# Editing a minibinder against an actinomycete kinase

The binder covers a mixed surface on its target, a kinase from Actinomycetes. A hydrophobic patch of leucine, tyrosine and alanine side chains is bordered by a proline-containing loop and by helices bearing acidic and basic residues. The binder is a helical miniprotein of 66 residues.

Target sequence: MTLVVMSGLPGSGKSTVASALARGLGCAVVSVDTVERGLHDAGVDPTQPLGLAAYAVANRVVAVQLALGHSVVADAVNAHPDARRAWLDLAQEHGHEVVVLEVRCSDEALHRGRLESRGHELRVVPWERVQDLRASWTPWPVPTTVIDTTDPLTADEAARIVLAQLTG

Starting binder: MTIFQRSEKEMKEILRQFLKDNPEVDPDTMTLSELHKAAGPDVEDLAQFFFSSDEQFQAILRRLRA

Co-folded model of the target and the binder:
Amino acid sequence: MTLVVMSGLPGSGKSTVASALARGLGCAVVSVDTVERGLHDAGVDPTQPLGLAAYAVANRVVAVQLALGHSVVADAVNAHPDARRAWLDLAQEHGHEVVVLEVRCSDEALHRGRLESRGHELRVVPWERVQDLRASWTPWPVPTTVIDTTDPLTADEAARIVLAQLTG
Amino acid sequence: MTIFQRSEKEMKEILRQFLKDNPEVDPDTMTLSELHKAAGPDVEDLAQFFFSSDEQFQAILRRLRA
């Protein structure tokens, strides 16, 4: 059973790949962005660090899946070393294998277009912040699989590639 | 204490020191991109992880300055 950890800049196509993979595995997606939206919609005090809270809640929800012996996809940007370590520690604590997928869009114009076309998001992530995240991005402390969404790789093809690695 | 609980406490300590060292910062207008550009790697990391909007960040700065 495997914990699949998504990583990548906003607008990279990460959540699309996560959904396709989860459908192929028959498992849940636990999205930090979804948790954060839920906290916001529930009226949680906006002075709380909701980004951090969303990671903490998502980590606990994923732990339930691991305890049940289920595979699970954890979907988040995962730029910060503490976020990365938390997922790796969680998989180790439950004796699960971990696979980290780094999703990127190497065509900058396409990437920016995807980011800017998200008109009904609860919050807007400006391109400048994506550039900030890219400039300070560090390597994961474990091997990763890179998926580049620039080429018209379908969500199904991405899932097949990763499923072959998990079953190989 | 979980890694997330430690990180929150550490974040607040770093931001308090940042505000002390930069009294010109206006908590009502400072942005995450401006935080990212500020000196010091510890401060830069906070923009990456803890905050999802400028409004959330500004709310915390107002509390810490007060």
């Amino acid at each position: 059973m495997t914990l699949v950890v998504m990583s990548g800049l906003p607008g990279s196509g990460k959540s699309t790949v996560a959904s396709a993979l989860a459908r192929g595995l028959g498992c849940a997606v636990v999205s930090v962005d979804t948790v954060e939206r839920g906290l916001h919609d529930a009226g949680v005090d906006p002075t709380q660090p909701l980004g951090l809270a969303a990671y903490a809640v998502a980590n606990r929800v994923v732990a339930v899946q691991l305890a049940l012996g289920h595979s699970v996809v954890a979907d988040a940007v995962n730029a910060h070393p503490d976020a990365r370590r938390a997922w790796l520690d969680l998989a180790q604590e439950h004796g699960h294998e971990v696979v980290v997928l780094e999703v990127r869009c190497s065509d900058e114009a396409l990437h920016r277009g995807r980011l800017e076309s998200r008109g009904h998001e609860l919050r807007v992530v400006p391109w400048e912040r994506v550039q900030d995240l890219r400039a300070s991005w560090t390597p994961w402390p474990v091997p990763t699989t890179v998926i580049d969404t620039t080429d018209p790789l379908t969500a199904d093809e991405a899932a097949r590639i990763v499923l072959a690695q998990l079953t190989g | 204490m979980t890694i997330f609980q430690r990180s929150e406490k550490e974040m607040k300590e770093i931001l308090r020191q940042f505000l002390k060292d930069n009294p010109e910062v206006d908590p009502d207008t400072m942005t995450l991109s401006e935080l990212h550009k500020a000196a010091g790697p510890d401060v830069e990391d906070l923009a990456q992880f803890f905050f999802s909007s400028d409004e959330q960040f500004q709310a915390i700065l107002r509390r810490l300055r007060a």

All structures and binding effects here are inferred by computation, not observed.

At the start, binder F4, F49 and F50 cover the patch around target L52. The binder's first helix also reaches target D82, its second faces target E128, R129 and D132, and its fourth lies along the target loop around T47. Each mutant is compared with the parent, the best design so far, and its edits carry forward only if it improves on that parent.

## L32M

Binder L32, in helix 2, rests against target R129. The predicted affinity with L32M about equals that of the parent, which stays in place. Methionine finds no lasting partner, while binder Q56 gains a hydrogen bond to the backbone of target P46. The leucine contact may be worth little, or its loss may be offset.

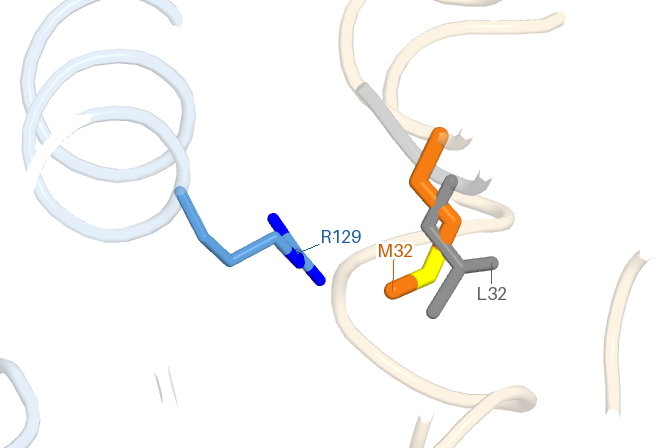
L32M beside target R129, with the old side chain gray, the new one orange and the target blue. These views use one predicted model apiece and draw its polar contacts as dashes; the text counts only contacts that most of the models share.

## E8L

Binder E8, in helix 1, lies against target P49 and L52. If E8L is tested, it should come out level with the parent. Leucine keeps only the L52 contact. Binder F49 gains a backbone hydrogen bond with target L52, and binder Q48 loses its bond to target S136. These changes may cancel, and the glutamate's charge seems dispensable.

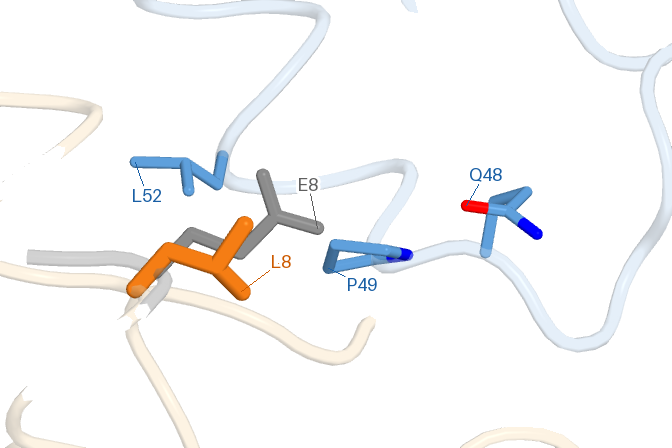
E8L with target Q48, P49 and L52.

## I3N

Binder I3, early in helix 1, leans on target D82 and R85. Introducing I3N lowers the predicted affinity, and the mutant cannot be placed reliably on the target. Even charged side chains have carbon stretches that a hydrophobic neighbour can cover, and the polar asparagine probably does this less well than isoleucine.

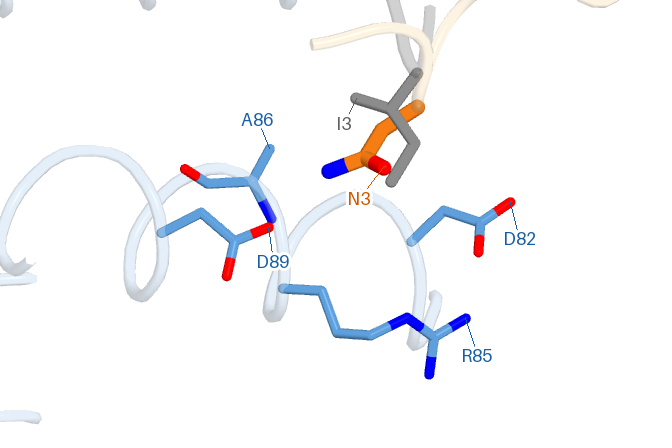
I3N with target D82, R85, A86 and D89.

## I60V

Binder I60, in helix 4, contacts target T47 and P49. I60V makes predicted binding essentially no different. Valine, one carbon smaller, still meets T47 but no longer reaches P49, which suggests that a compact branched side chain is enough here.

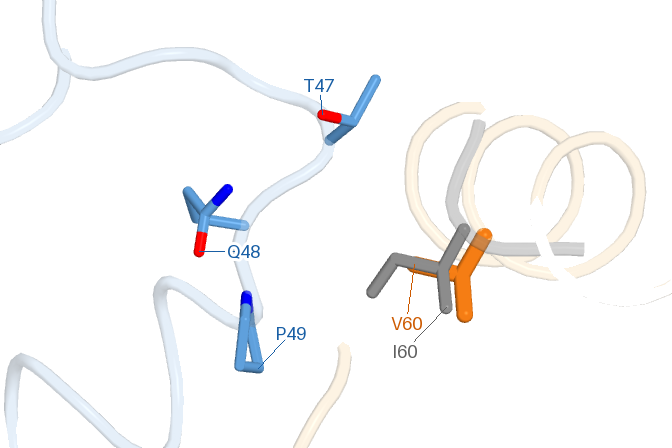
I60V with target T47, Q48 and P49.

## K37Y

Binder K37, in helix 2, forms a salt bridge with target E128. For K37Y, the computed call is worse. No dependable bound structure emerges, so the tyrosine's contacts are unknown. Losing the positive charge opposite E128 is a plausible cause, though the ring's bulk could also matter.

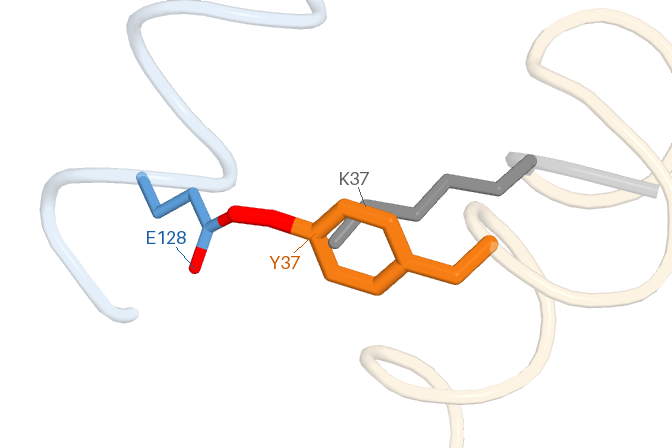
K37Y with target E128.

## K37N

This edit replaces the same lysine, the partner of target E128, with a small amide. The predicted affinity with K37N trails that of the parent, and the binding geometry is again uncertain. Since a large and a small neutral residue both fall short, the likeliest explanation is the missing salt bridge.

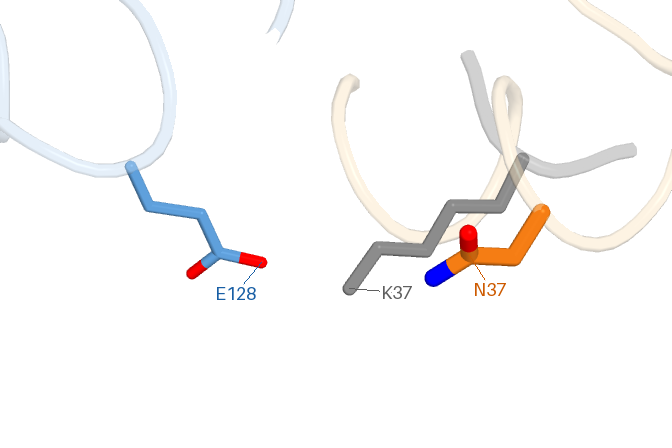
K37N with target E128.

## L32K + Q48K

Binder L32 touches target R129, while binder Q48, in helix 3, meets target L133 and hydrogen-bonds to S136. If L32K + Q48K is tested, it should come out behind the parent. The modelled complex is too uncertain to read. Added positive charge near target R129 could be repulsive, but neither edit can be blamed separately.

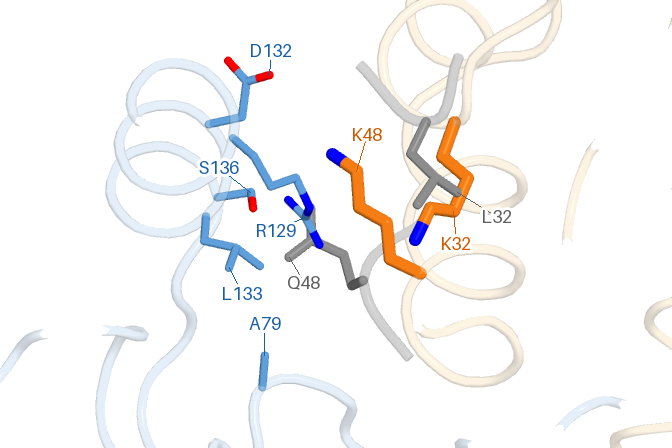
L32K + Q48K with target A79, R129, D132, L133 and S136.

## D45R + S53D

Binder D45, in helix 3, only grazes target H80, and binder S53, in the following loop, has no stable partner. Introducing D45R + S53D raises the predicted affinity, and this mutant becomes the parent.

The arginine hydrogen-bonds to the backbone of target S136, and the aspartate settles against target R123 in a salt bridge. Binder Q56 gains a bond to the backbone of target P46, while binder Q48 loses its bond to target S136. Engaging two nearly idle positions probably helps, although their shares of the gain cannot be separated.

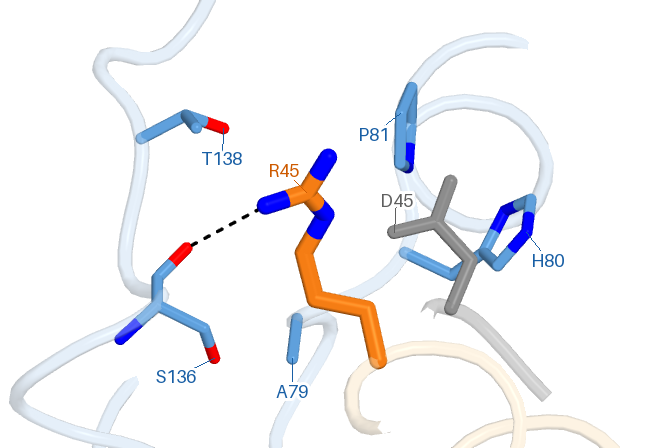
D45R with target A79, H80, P81, S136 and T138.

## S7Y + Q56V

Binder S7, in helix 1, hydrogen-bonds to target D82. Binder Q56, in helix 4, bonds to the backbone of target P46 and Q48 and touches L50. S7Y + Q56V makes predicted binding weaker, with no trustworthy placement on the target. Valine's side chain cannot form hydrogen bonds, and tyrosine may be too large for the serine's site, so either or both could be responsible.

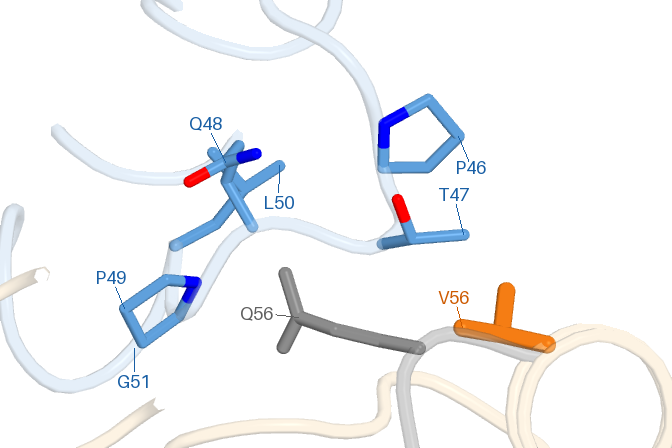
Q56V with the target stretch from P46 to G51.

## A59G

Binder A59, in helix 4, sets its methyl group against target T47. For A59G, the computed call is far better, and the edit joins the parent.

Glycine itself hardly reaches T47, but other contacts change. Binder F50 gains a backbone-to-backbone hydrogen bond with target L52, and binder E55 meets target P46. Binder Q56 gives up its bonds to the backbone of target P46 and Q48 and gains one to target E36. Glycine usually destabilizes a helix, but here removing the methyl may let helix 4 seat more favorably against the target loop.

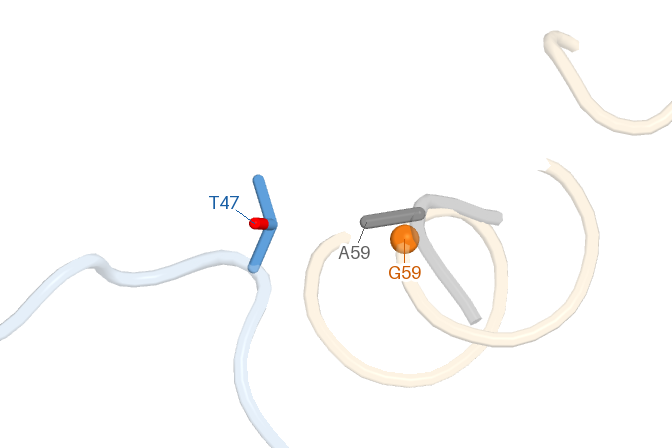
A59G with target T47.

## F50I

Binder F50, at the end of helix 3, covers target L52 and forms main-chain hydrogen bonds with target G51 and L52. The predicted affinity conferred by F50I exceeds that of the parent, so the edit is kept.

Isoleucine preserves these contacts. Binder R45 now lies against target H80, and binder I60 leaves target P49. The contacts do not clearly explain the gain, though a smaller hydrophobic side chain may fit more easily beside the paired backbones.

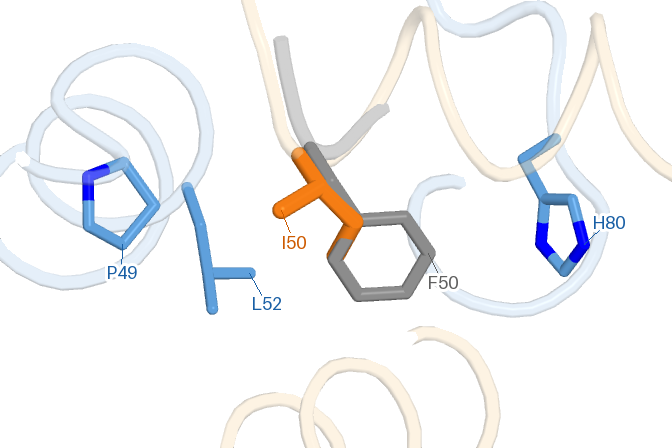
F50I with target P49, L52 and H80.

## L32Y + G59Q

In this parent, binder L32 only brushes target R129, and binder G59 is similarly loose against target T47. If L32Y + G59Q is tested, it should come out far behind the parent.

Tyrosine holds no consistent contact, and glutamine scarcely meets T47. Binder S52 loses its hydrogen bond to target E36, binder F51 leaves target P49, and binder H36 shifts from target D132 to R129. New contacts from binder Q48 to target V77 and binder Q56 to the backbone of target P46 apparently do not compensate. Bulk at position 59 may undo the seating that glycine allows, but the tyrosine could also contribute.

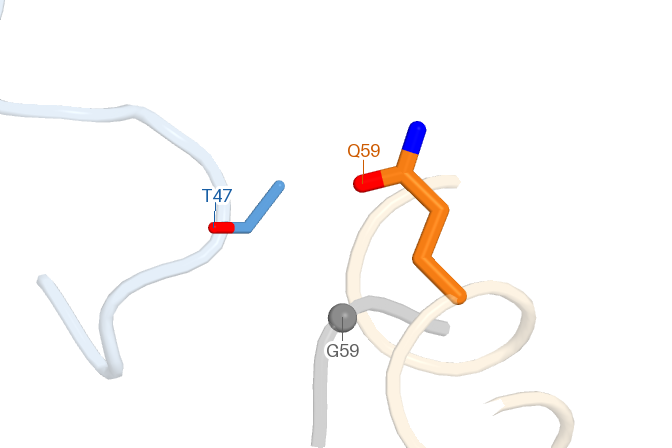
G59Q with target T47.

## I60M

Binder I60 now makes only glancing contact with target T47. Introducing I60M sharply lowers the predicted affinity. Methionine has no settled target contact, and the links from binder F51 to target P49 and binder S52 to target E36 disappear. Binder H36 again moves from target D132 to R129, and binder Q48 meets target V77.

Valine is tolerated here in an earlier parent, and like isoleucine it branches next to the backbone. That compact shape may hold helix 4 in position better than a long, flexible chain does.

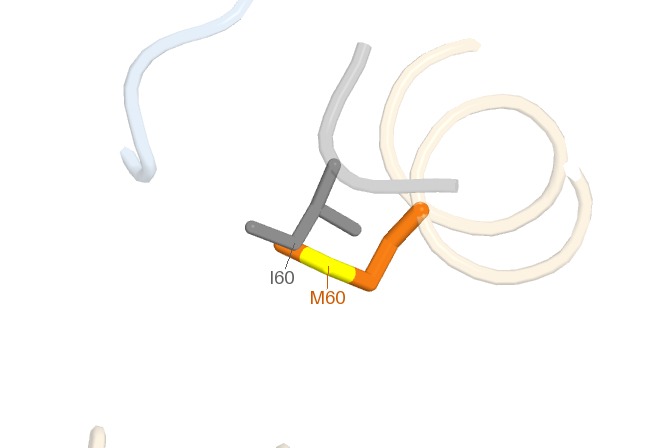
I60M, with no target residue near enough to be drawn.

## D53E

Binder D53, in the loop before helix 4, now lightly touches target R123 and R129. D53E makes predicted binding much weaker, and no reliable bound arrangement is found. The charge is unchanged, so geometry is the likely issue: the shorter aspartate may support a loop shape that glutamate does not.

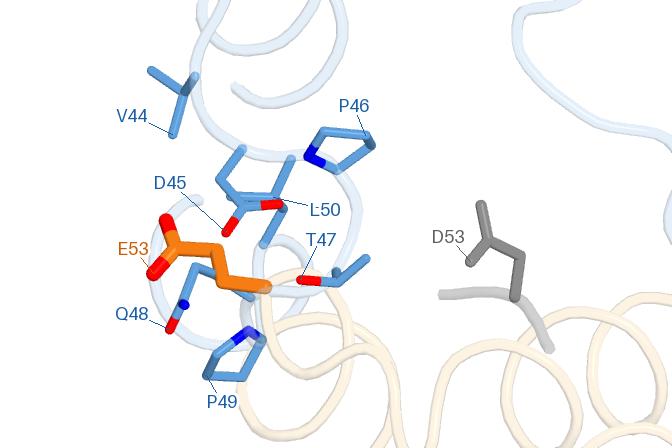
D53E laid onto the parent's pose, with target V44 through L50.

## Q56V

Binder Q56 now hydrogen-bonds to target E36 and to the backbone of target L50 and G51, while resting against target Q48 and L50. For Q56V alone, the computed call is far worse.

Valine touches only target T47. Binder E55 leaves target P46 and binder H36 trades target D132 for R129, while binder E44 and S52 gain contacts with target D132 and R123, respectively. The loss probably reflects the missing amide, which can both donate and accept hydrogen bonds along the target loop.

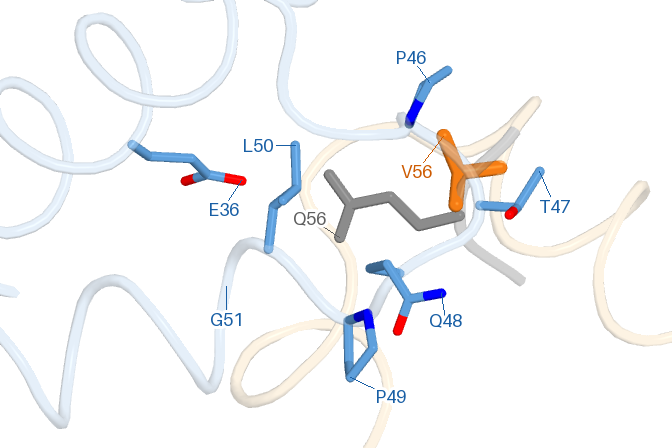
Q56V with target E36 and P46 through G51.

## I50V + R63K

Binder I50 sits on target L52 and pairs its backbone with target G51 and L52. Binder R63, in helix 4, hydrogen-bonds to both the side chain and backbone of target T47. The predicted affinity with I50V + R63K trails that of the parent by a wide margin.

Valine keeps the isoleucine's contacts and adds target P49. Lysine still bonds to T47, but not to its backbone. Binder P41 leaves target S136, and binder Q56 leaves target Q48. Arginine's broad guanidinium group may grip the loop better than lysine's amine, but the smaller side chain at position 50 could matter too.

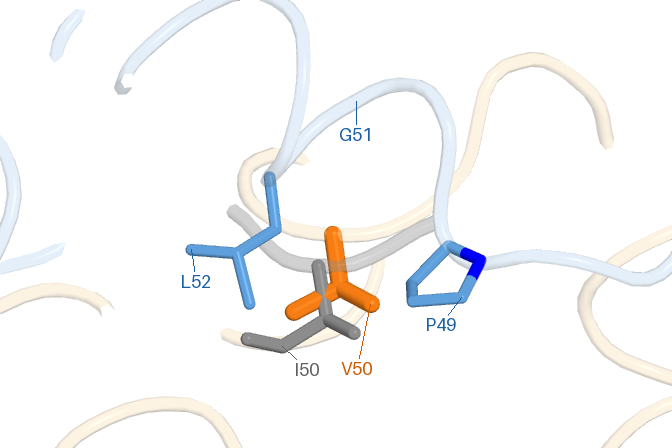
I50V with target P49, G51 and L52.

## E44G

Binder E44, in helix 3, just skims target R129. If E44G is tested, it should come out ahead of the parent, and it is carried forward. Glycine makes no persistent target contact. Binder P41 loses its packing against target S136, as does binder R45 against target A79 and H80. These losses leave the improvement unexplained, though a local relaxation of the backbone is possible.

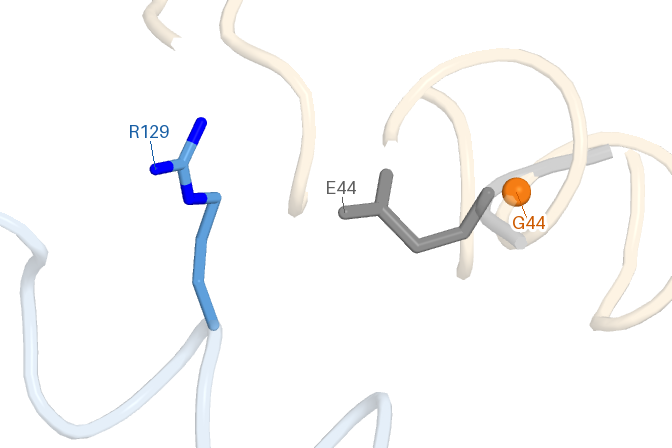
E44G with target R129.

## R45L

Binder R45 donates a hydrogen bond to the backbone of target S136. Introducing R45L keeps the predicted affinity about the same, so the parent retains arginine. Leucine instead nestles against target A79 and H80, and binder H36 gains a hydrogen bond to target S136. The site seems to accept either a polar link or hydrophobic packing, with no need for positive charge.

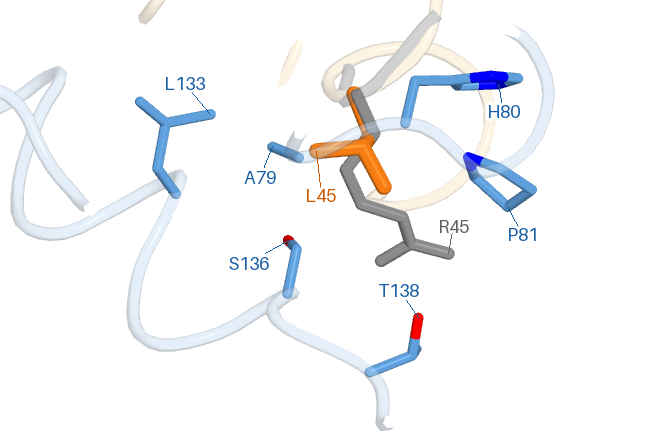
R45L with target A79, H80, P81, L133, S136 and T138.

## The design with E44G + D45R + F50I + S53D + A59G

The best design overall carries these five edits and is predicted to bind far better than the start, with a confidently modelled interface.

Final binder: MTIFQRSEKEMKEILRQFLKDNPEVDPDTMTLSELHKAAGPDVGRLAQFIFSDDEQFQGILRRLRA

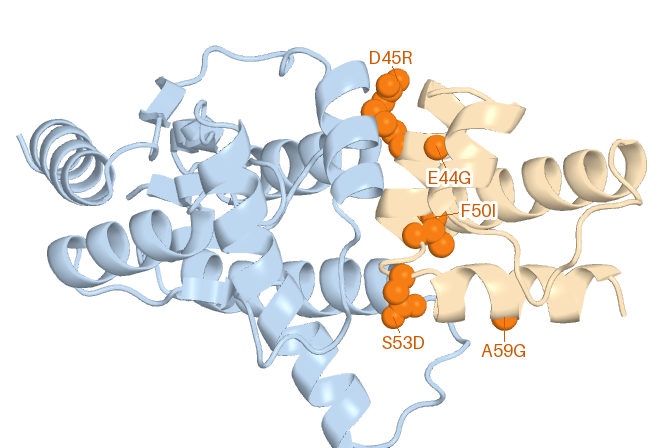
The final complex, with the target pale blue, the binder pale orange and the side chains that differ from the start as orange spheres.

## What this target wants from a binder

The predictions favor a hydrophobic center, with binder F4 and F49 over target L52 and Y55, although neither phenylalanine is varied here. Beside them, binder position 50 pairs its backbone with target L52 and does better as isoleucine than as phenylalanine. Toward the edge, the models prefer hydrophobic I3 against target D82 and R85, and positively charged K37 opposite target E128.

Along the target loop, they favor glutamine at binder position 56 for its hydrogen bonds, glycine at 59, and a compact branched residue at 60. Binder R63 against target T47 is worth keeping, though it is changed only in a pair. Binder position 53, near target R123, suits aspartate much better than glutamate. Glycine is preferred to glutamate at binder position 44, while position 45 accepts arginine or leucine and position 8 glutamate or leucine.

The predictions argue against a small polar residue at binder position 3, a neutral one at 37, valine at 56 and methionine at 60, and probably against bulk at 59. Even conservative swaps in and just before helix 4 can carry a large predicted cost, including at positions that hardly contact the target.